Mutational analysis of a nanobody against a YgiT-type zinc finger protein

Target, a YgiT-type zinc finger domain-containing protein from Lentisphaerota: MICDNCGKNRAFKRKMTHSYGKGKNLVLIENIPVIDCPDCGEQVLTSDTLKEIENIRKGGDKQLKQRFIPVAQFA

Starting nanobody: QVQLVESGGGLVQAGGSLRLSCAASGSNLSKSRMGWYRQAPGKQRELVAAIVFRILKSYADSVKGRFTLSRDNAKNTVYLQMNSLKPEDTAVYYCNVSEDGDYWGQGTQVTVSS

Computed backbone of the complex, before any changes:
Amino acid sequence: MICDNCGKNRAFKRKMTHSYGKGKNLVLIENIPVIDCPDCGEQVLTSDTLKEIENIRKGGDKQLKQRFIPVAQFA
Amino acid sequence: QVQLVESGGGLVQAGGSLRLSCAASGSNLSKSRMGWYRQAPGKQRELVAAIVFRILKSYADSVKGRFTLSRDNAKNTVYLQMNSLKPEDTAVYYCNVSEDGDYWGQGTQVTVSS
């Protein structure tokens, strides 16, 4: 697909996982749609995707799927 | 304490370019959610460009292809390169950093004449 930044037709869609928060407040967001351009290196979210992410960060009552994650800590 | 200083604003003719800078102290911009916002007189402040999750960028539809956001981690500074400027880009531009709270700079005026 055409890259909005460099104009070359090598951009592609992929999905990424990112997190925010720490410790007990860690939140994972999986399957984030990202447009990746290998020629200019831009990794871009649509404005709609950003709005969804910001709503997740701000929505205190939104129920999220829970998973248990093993944690290793240095003393 | 987080302090943000915007610079690089000014008067430019339509079709011209400007580069805005946001220098930070008290925060490591490479680890923060940051954004450029703008506010024209009588209008609400709107998001122009943002970096989230350290590397992912997002642009308002009105500036896609014309504005480019970049970061210099050694200088703890983010830049907004604004090309092909239009009169409707006229606004005060603010740098924002989100960590435990929202921090804003004082703003820099961009004026694009016809």

The site spans target strands carrying H18, Y20, V34 and E42 to L45, and a helical surface carrying L50, I53, E54 and R57. The nanobody engages it mainly through CDR2. All structures and binding effects described here are computed, not measured.

Numbering is sequential along each chain rather than by an antibody scheme, and residues belong to the nanobody unless marked as the target's. Each design is compared with the parent sequence, the best design up to that point.

1. V52T/L56I alters V52, which rests against target L50, and L56, which contacts target V34, Q43 and L45. The design ranks far lower and has no reliable pose. Added polarity at 52 or altered branching at 56 may disturb hydrophobic packing.

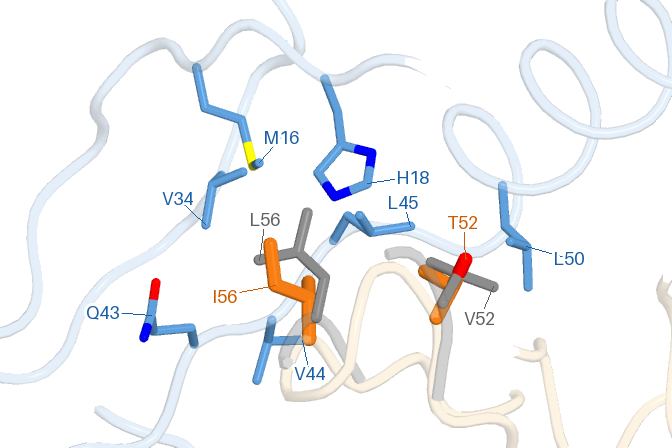
V52T/L56I near target V34, L45 and L50, with old side chains gray, new ones orange and target residues blue. Here and below, any dashes link polar atoms that lie close in one sampled model; some don't hold up in repeat predictions, and the text doesn't count them.

2. In S58N/Y59K, the original serine contacts target L45 and L50 and hydrogen-bonds to the former's backbone, while the tyrosine grazes target E42 and S47. The pair is predicted to bind far worse. No dependable complex emerges, and the two effects cannot be separated.

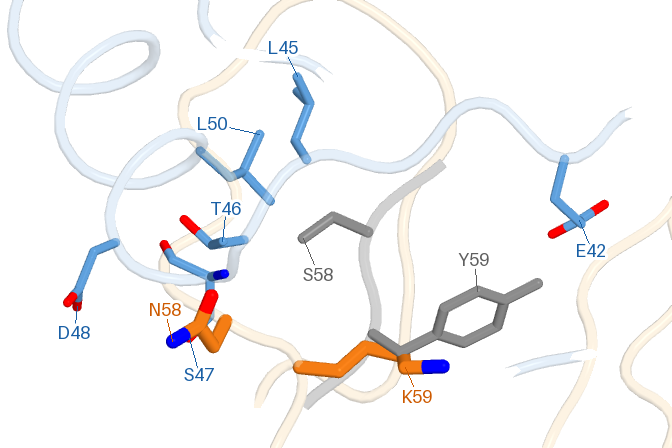
S58N/Y59K laid onto the parent's pose, near target E42, L45, S47 and L50.

3. R33F/K57I replaces residues that form salt bridges with target E54 and E42, respectively; K57 also pairs its backbone with target Q43 and L45. The design scores far below the parent sequence. Its placement is uncertain, possibly reflecting lost charge pairing beside the target strand.

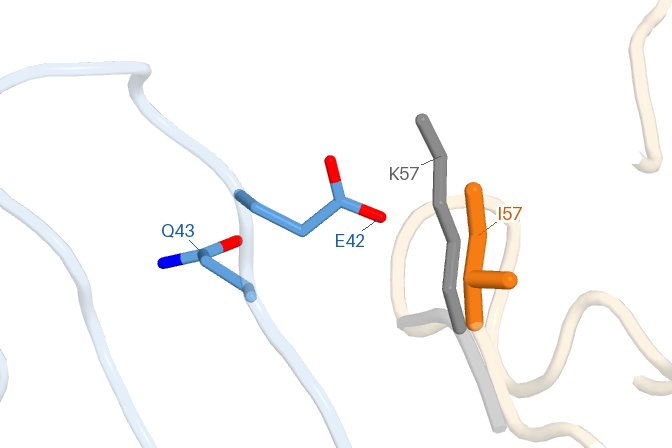
K57I beside target E42 and Q43.

4. K31D/S98Y changes two residues without persistent target contacts. It is predicted to bind better and becomes the parent sequence. D31 meets target Y20 and hydrogen-bonds to target G21 and R57, Y98 lies against target R57 and K58, and D102 gains a salt bridge to target K58. An acid and an aromatic ring plausibly suit this basic edge.

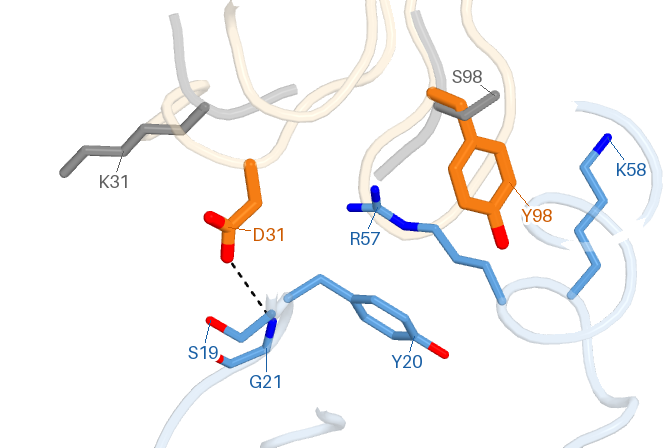
K31D/S98Y near target Y20, G21, R57 and K58, with the old binder laid onto the new pose.

5. D31Y/F53Q/I55H/L56S replaces that aspartate along with F53, which contacts target H18, S19, Y20 and I53; I55, beside target Q43; and L56, against target H18, V34, Q43 and L45. Affinity is expected to fall sharply. No reliable pose remains, probably because much of CDR2's hydrophobic face turns polar.

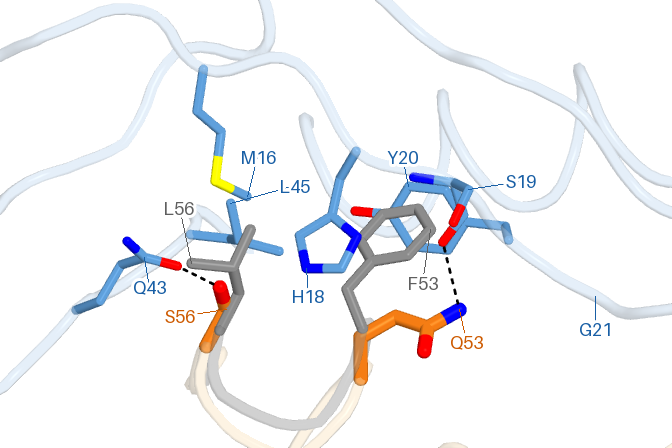
F53Q/L56S near target H18, Y20, Q43 and L45.

6. L56M/Y98W exchanges the leucine on the target strands and the tyrosine against target R57 and K58. The design ranks far lower. Both positions keep their partners and M56 adds target M16, but D31 loses its hydrogen bond to target R57, and F53 and I55 lose some packing. Small displacements may matter, though the contacts do not explain so large a drop.

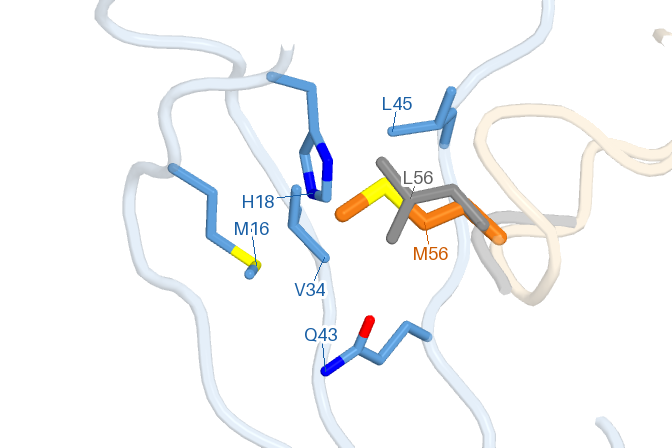
L56M among target M16, H18, V34, Q43 and L45.

7. I55V/S58N alters I55, against target Q43, and S58, against target L45 and L50. The pair is predicted to stabilize the complex and is carried forward. N58 keeps the hydrogen bond to the target L45 backbone and adds one to target S47, which may outweigh the lighter contact made by V55. This also suggests that Y59K contributes to the loss in design 2.

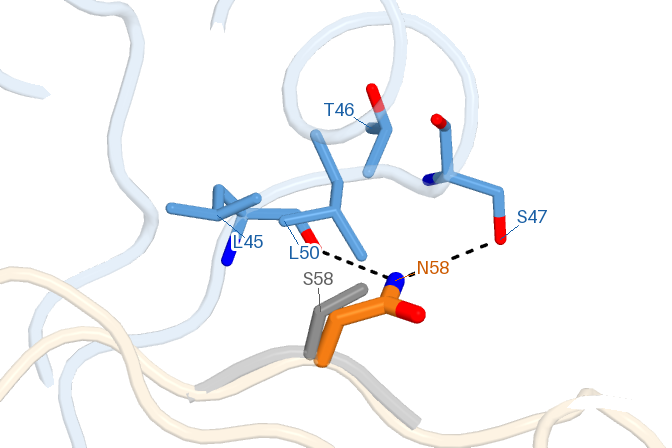
S58N beside target L45, T46, S47 and L50.

8. N28D/S32A/R33L/R54G replaces N28, hydrogen-bonded to target K22, R33, salt-bridged to target E54, and two residues without lasting contacts. The ranking is about level, and the parent sequence stays. D28 forms a salt bridge with target K22, L33 leans on target E54, and A32 skims target R57. The R33 salt bridge appears dispensable, or its loss is offset.

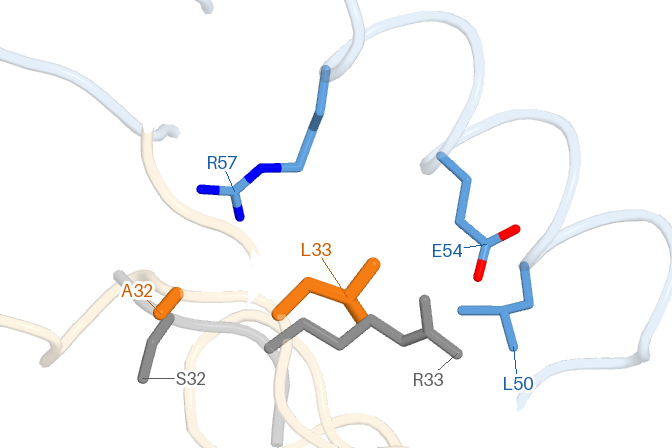
S32A/R33L near target L50, E54 and R57.

9. N28R/R33H/A50F/L56N changes the same partners of target K22 and E54, plus A50, marginally touching target L50, and L56 on the target strands. It scores far below the parent sequence and cannot be placed reliably. Charge repulsion at 28, crowding at 50 and polarity at 56 are all possible causes.

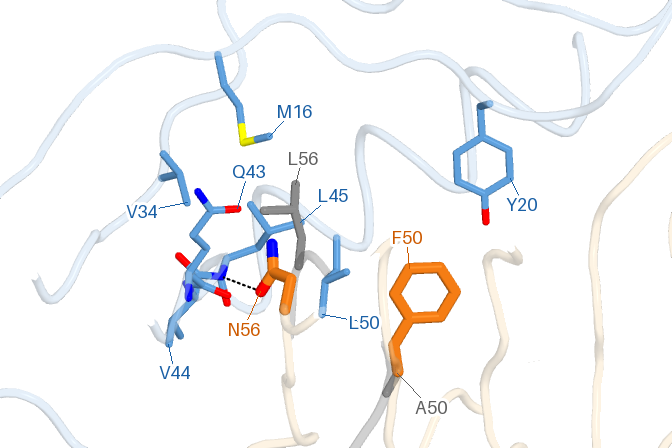
A50F/L56N near target V34, Q43, L45 and L50.

10. L56F/N58Y replaces the leucine against target H18, V34, Q43 and L45 and the asparagine hydrogen-bonded to target L45 and S47. Predicted binding is essentially unchanged, and the pair is not adopted. F56 additionally reaches target I32, while Y58 covers target T46, S47 and L50. Broader packing may simply balance the lost hydrogen bonds.

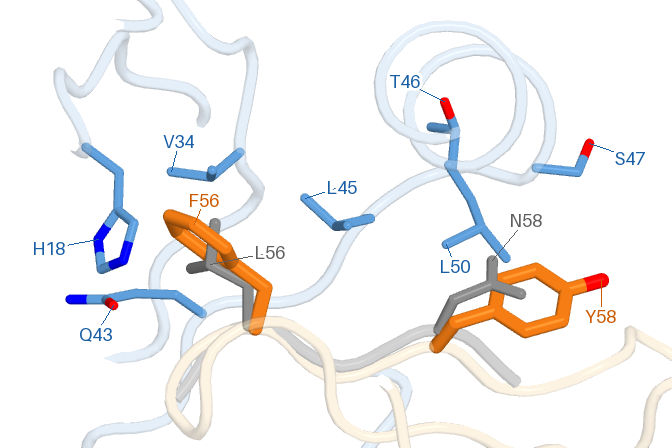
L56F/N58Y against target H18, V34, L45, S47 and L50.

11. Y59F/D102L removes a hydroxyl bonded to target E42 and a carboxylate paired with target K58. These mutations are predicted to destabilize the complex greatly. Neither new residue holds a target contact, suggesting that at least one of the polar interactions matters in this parent.

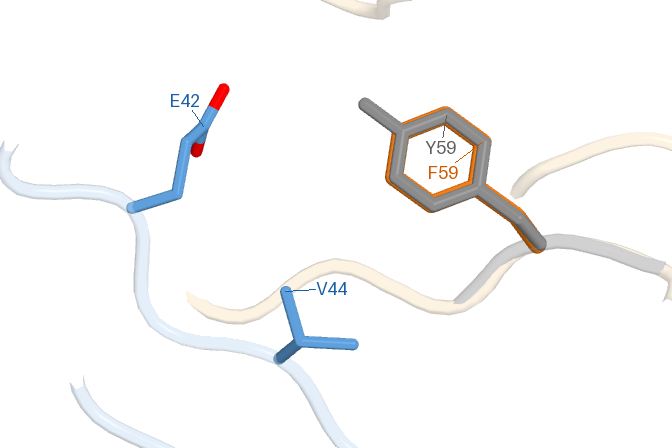
Y59F near target E42 and V44.

12. R33L/L56F/N58Y/E99D combines the mutations of design 10 with changes to R33, paired with target E54, and E99, which only brushes target R57. The design ranks higher and becomes the parent sequence. L33 lies along target E54, R57 and K58, and D99 forms a salt bridge and a backbone hydrogen bond with target R57. F56 contacts target M16, H18, I32, V34 and L45, and Y58 again covers target T46, S47 and L50. Since the aromatic pair alone is neutral, the gain likely involves R33L, E99D or both.

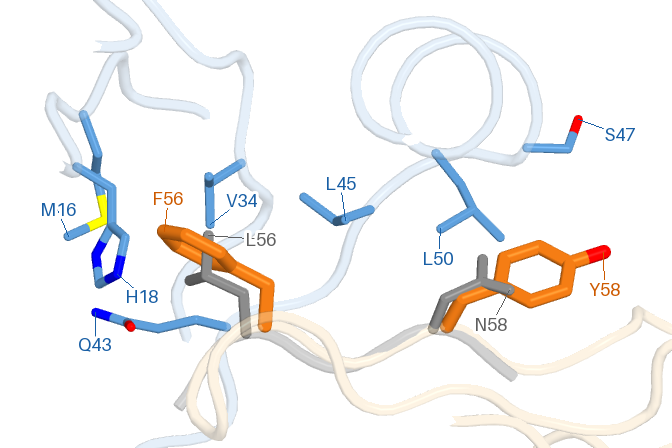
L56F/N58Y against target M16, H18, V34, L45, S47 and L50.

13. F56W/Y58N enlarges the ring in the hydrophobic patch around target V34 and replaces the tyrosine over target T46, S47 and L50. Binding is predicted to be far worse. W56 keeps the patch contacts and hydrogen-bonds to target Q43, and N58 recovers its earlier bonds, but Y59 loses its bond to target E42. Given design 7, tryptophan's bulk is the likelier cause.

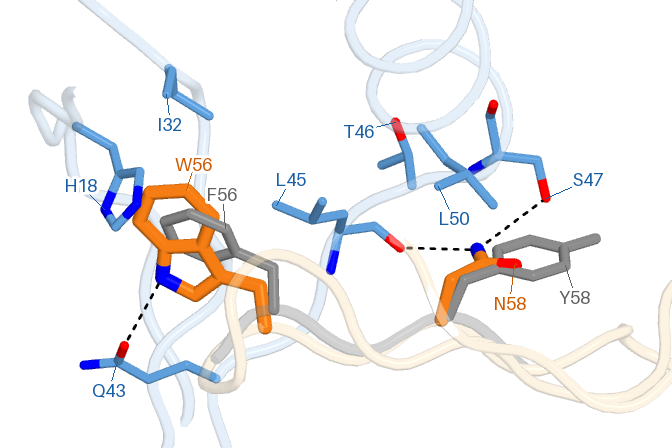
F56W/Y58N near target H18, I32, Q43, L45 and S47.

14. N28D/F56L/Y58S/D100G returns the aromatics on the target strands and helix to their starting identities, and changes N28, now unengaged, and D100, which grazes target R57. The design scores below the parent sequence. L56 does not reach target M16 or I32, and L33 loses target R57 and K58. Reduced packing probably outweighs the restored bond from S58 to the target L45 backbone.

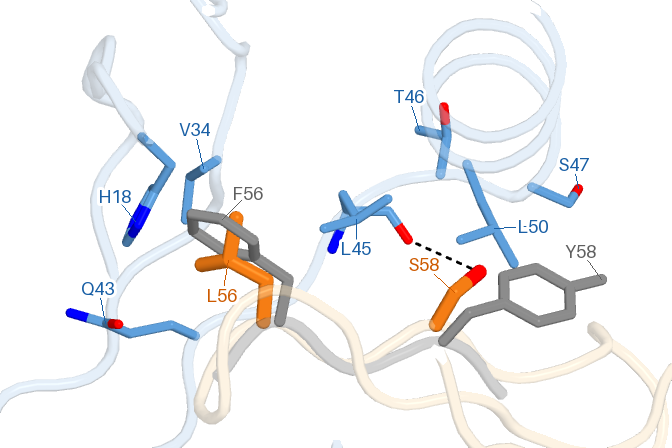
F56L/Y58S near target H18, V34, L45 and L50.

15. D31I/D100N neutralizes D31, which engages target Y20, G21 and R57, and D100, at the fringe of target R57. The pair is expected to reduce affinity severely. Neither replacement maintains a contact, and D99 loses its backbone bond to target R57. Loss of the polar anchor at 31 is the most plausible explanation.

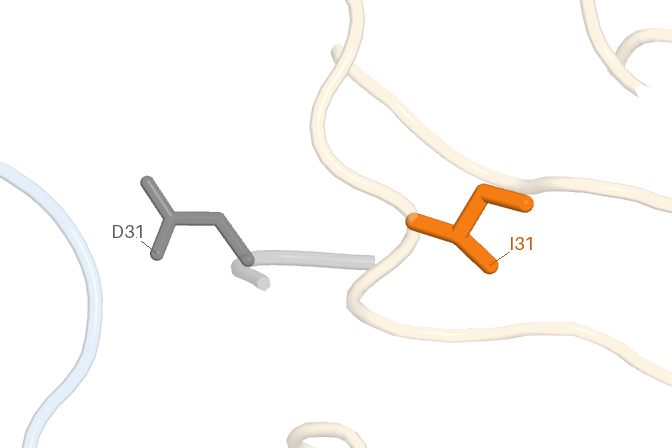
D31I with the old binder laid onto the new pose and no target residue close enough to draw.

16. F56L/D100N shrinks the residue contacting target M16, H18, I32, V34 and L45 and again neutralizes the aspartate near target R57. It ranks lower. L56 loses target M16, and both D31 and L33 lose packing. Leucine may fill the patch less well in this parent, while the milder drop than in design 15 further implicates D31I there.

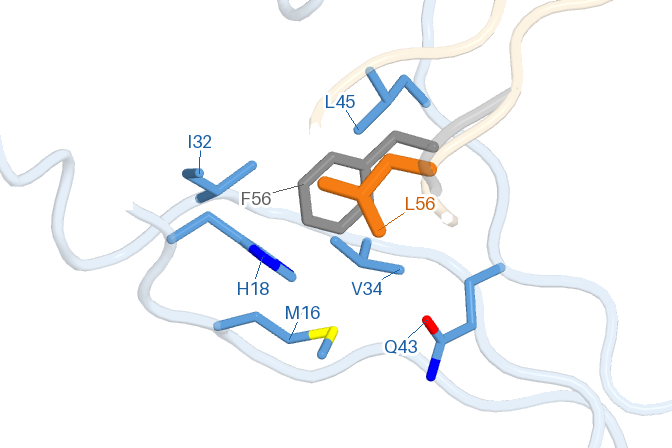
F56L among target M16, H18, I32, V34 and L45.

17. V55I/Y98Q alters V55, lightly touching target H18 and Q43, and Y98, lying against target R57 and K58. The design is predicted to bind worse. I55 contacts target H18, while Q98 offers only a backbone hydrogen bond to target R57. Glutamine probably cannot replace the ring's packing against those long basic side chains.

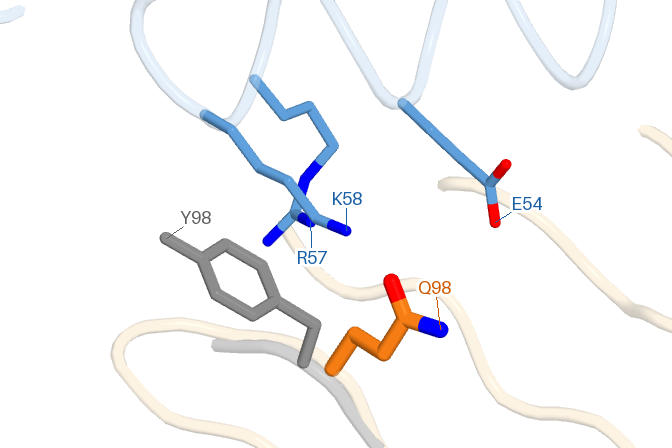
Y98Q near target E54, R57 and K58.

18. V55N/F56M/Y58L/Y98Q replaces the same valine and the aromatics facing target V34, L50 and R57, respectively. It is predicted to destabilize the complex markedly. N55 hydrogen-bonds to the target G41 backbone and Q98 to target E54 and R57, but M56 loses target H18, L58 loses target T46, and the Y98 packing disappears. The new polar bonds apparently do not compensate for the lost rings.

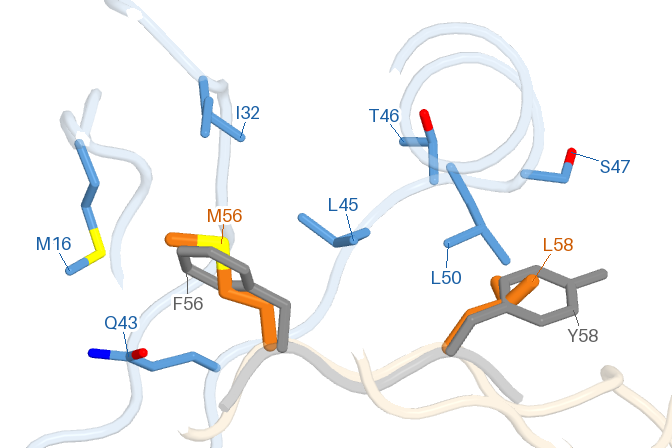
F56M/Y58L near target M16, I32, L45, S47 and L50.

19. N28D/V52L/V55R/D100K changes the unengaged N28 and three marginal residues: V52 near target L45, L50 and I53, V55 near target H18 and Q43, and D100 near target R57. The design ranks about the same and is not adopted. D28 pairs with target K22, L52 contacts target I53 and R57, and R55 hydrogen-bonds to target H18 and Q43. Contacts lost by L33 and F56 may cancel these gains.

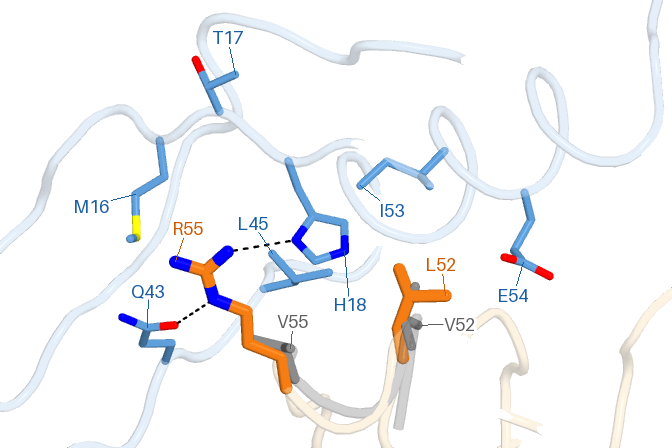
V52L/V55R near target H18, Q43, L45 and I53.

Design 12 is the best overall and ranks far higher than the start, from which it differs by K31D/R33L/I55V/L56F/S58Y/S98Y/E99D. Its interface is predicted with confidence.

Final sequence: QVQLVESGGGLVQAGGSLRLSCAASGSNLSDSLMGWYRQAPGKQRELVAAIVFRVFKYYADSVKGRFTLSRDNAKNTVYLQMNSLKPEDTAVYYCNVYDDGDYWGQGTQVTVSS

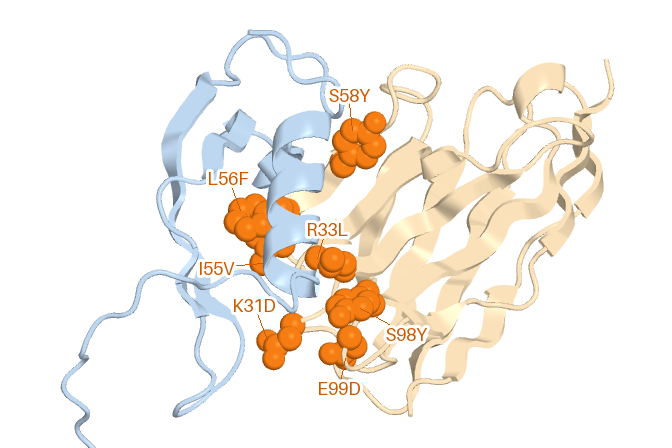
The final complex, with the target pale blue, the nanobody pale orange and side chains that differ from the start as orange spheres.

The predictions favor a hydrophobic CDR2 flanked by polar anchors, although every mutation is tested with others and individual roles remain inferences. F53 covers target H18, Y20, I29 and I53, and F56 fills the patch around target M16, I32, V34 and L45, where leucine is the next best choice. K57 pairs with the target strand and, with Y59, engages target E42. Position 58 accepts either a hydrogen-bonding asparagine or a tyrosine lying over target S47 and L50.

Around target R57 and K58, the predictions favor aspartates at 31 and 99, tyrosine at 98 and leucine at 33. Positions 28 and 55 appear more permissive. The changes to avoid, as seen in lower-ranking designs, are polar residues at 53 or 56, isoleucine, methionine or tryptophan at 56, bulky hydrophobic residues at 31, and loss of K57, Y59 or Y98.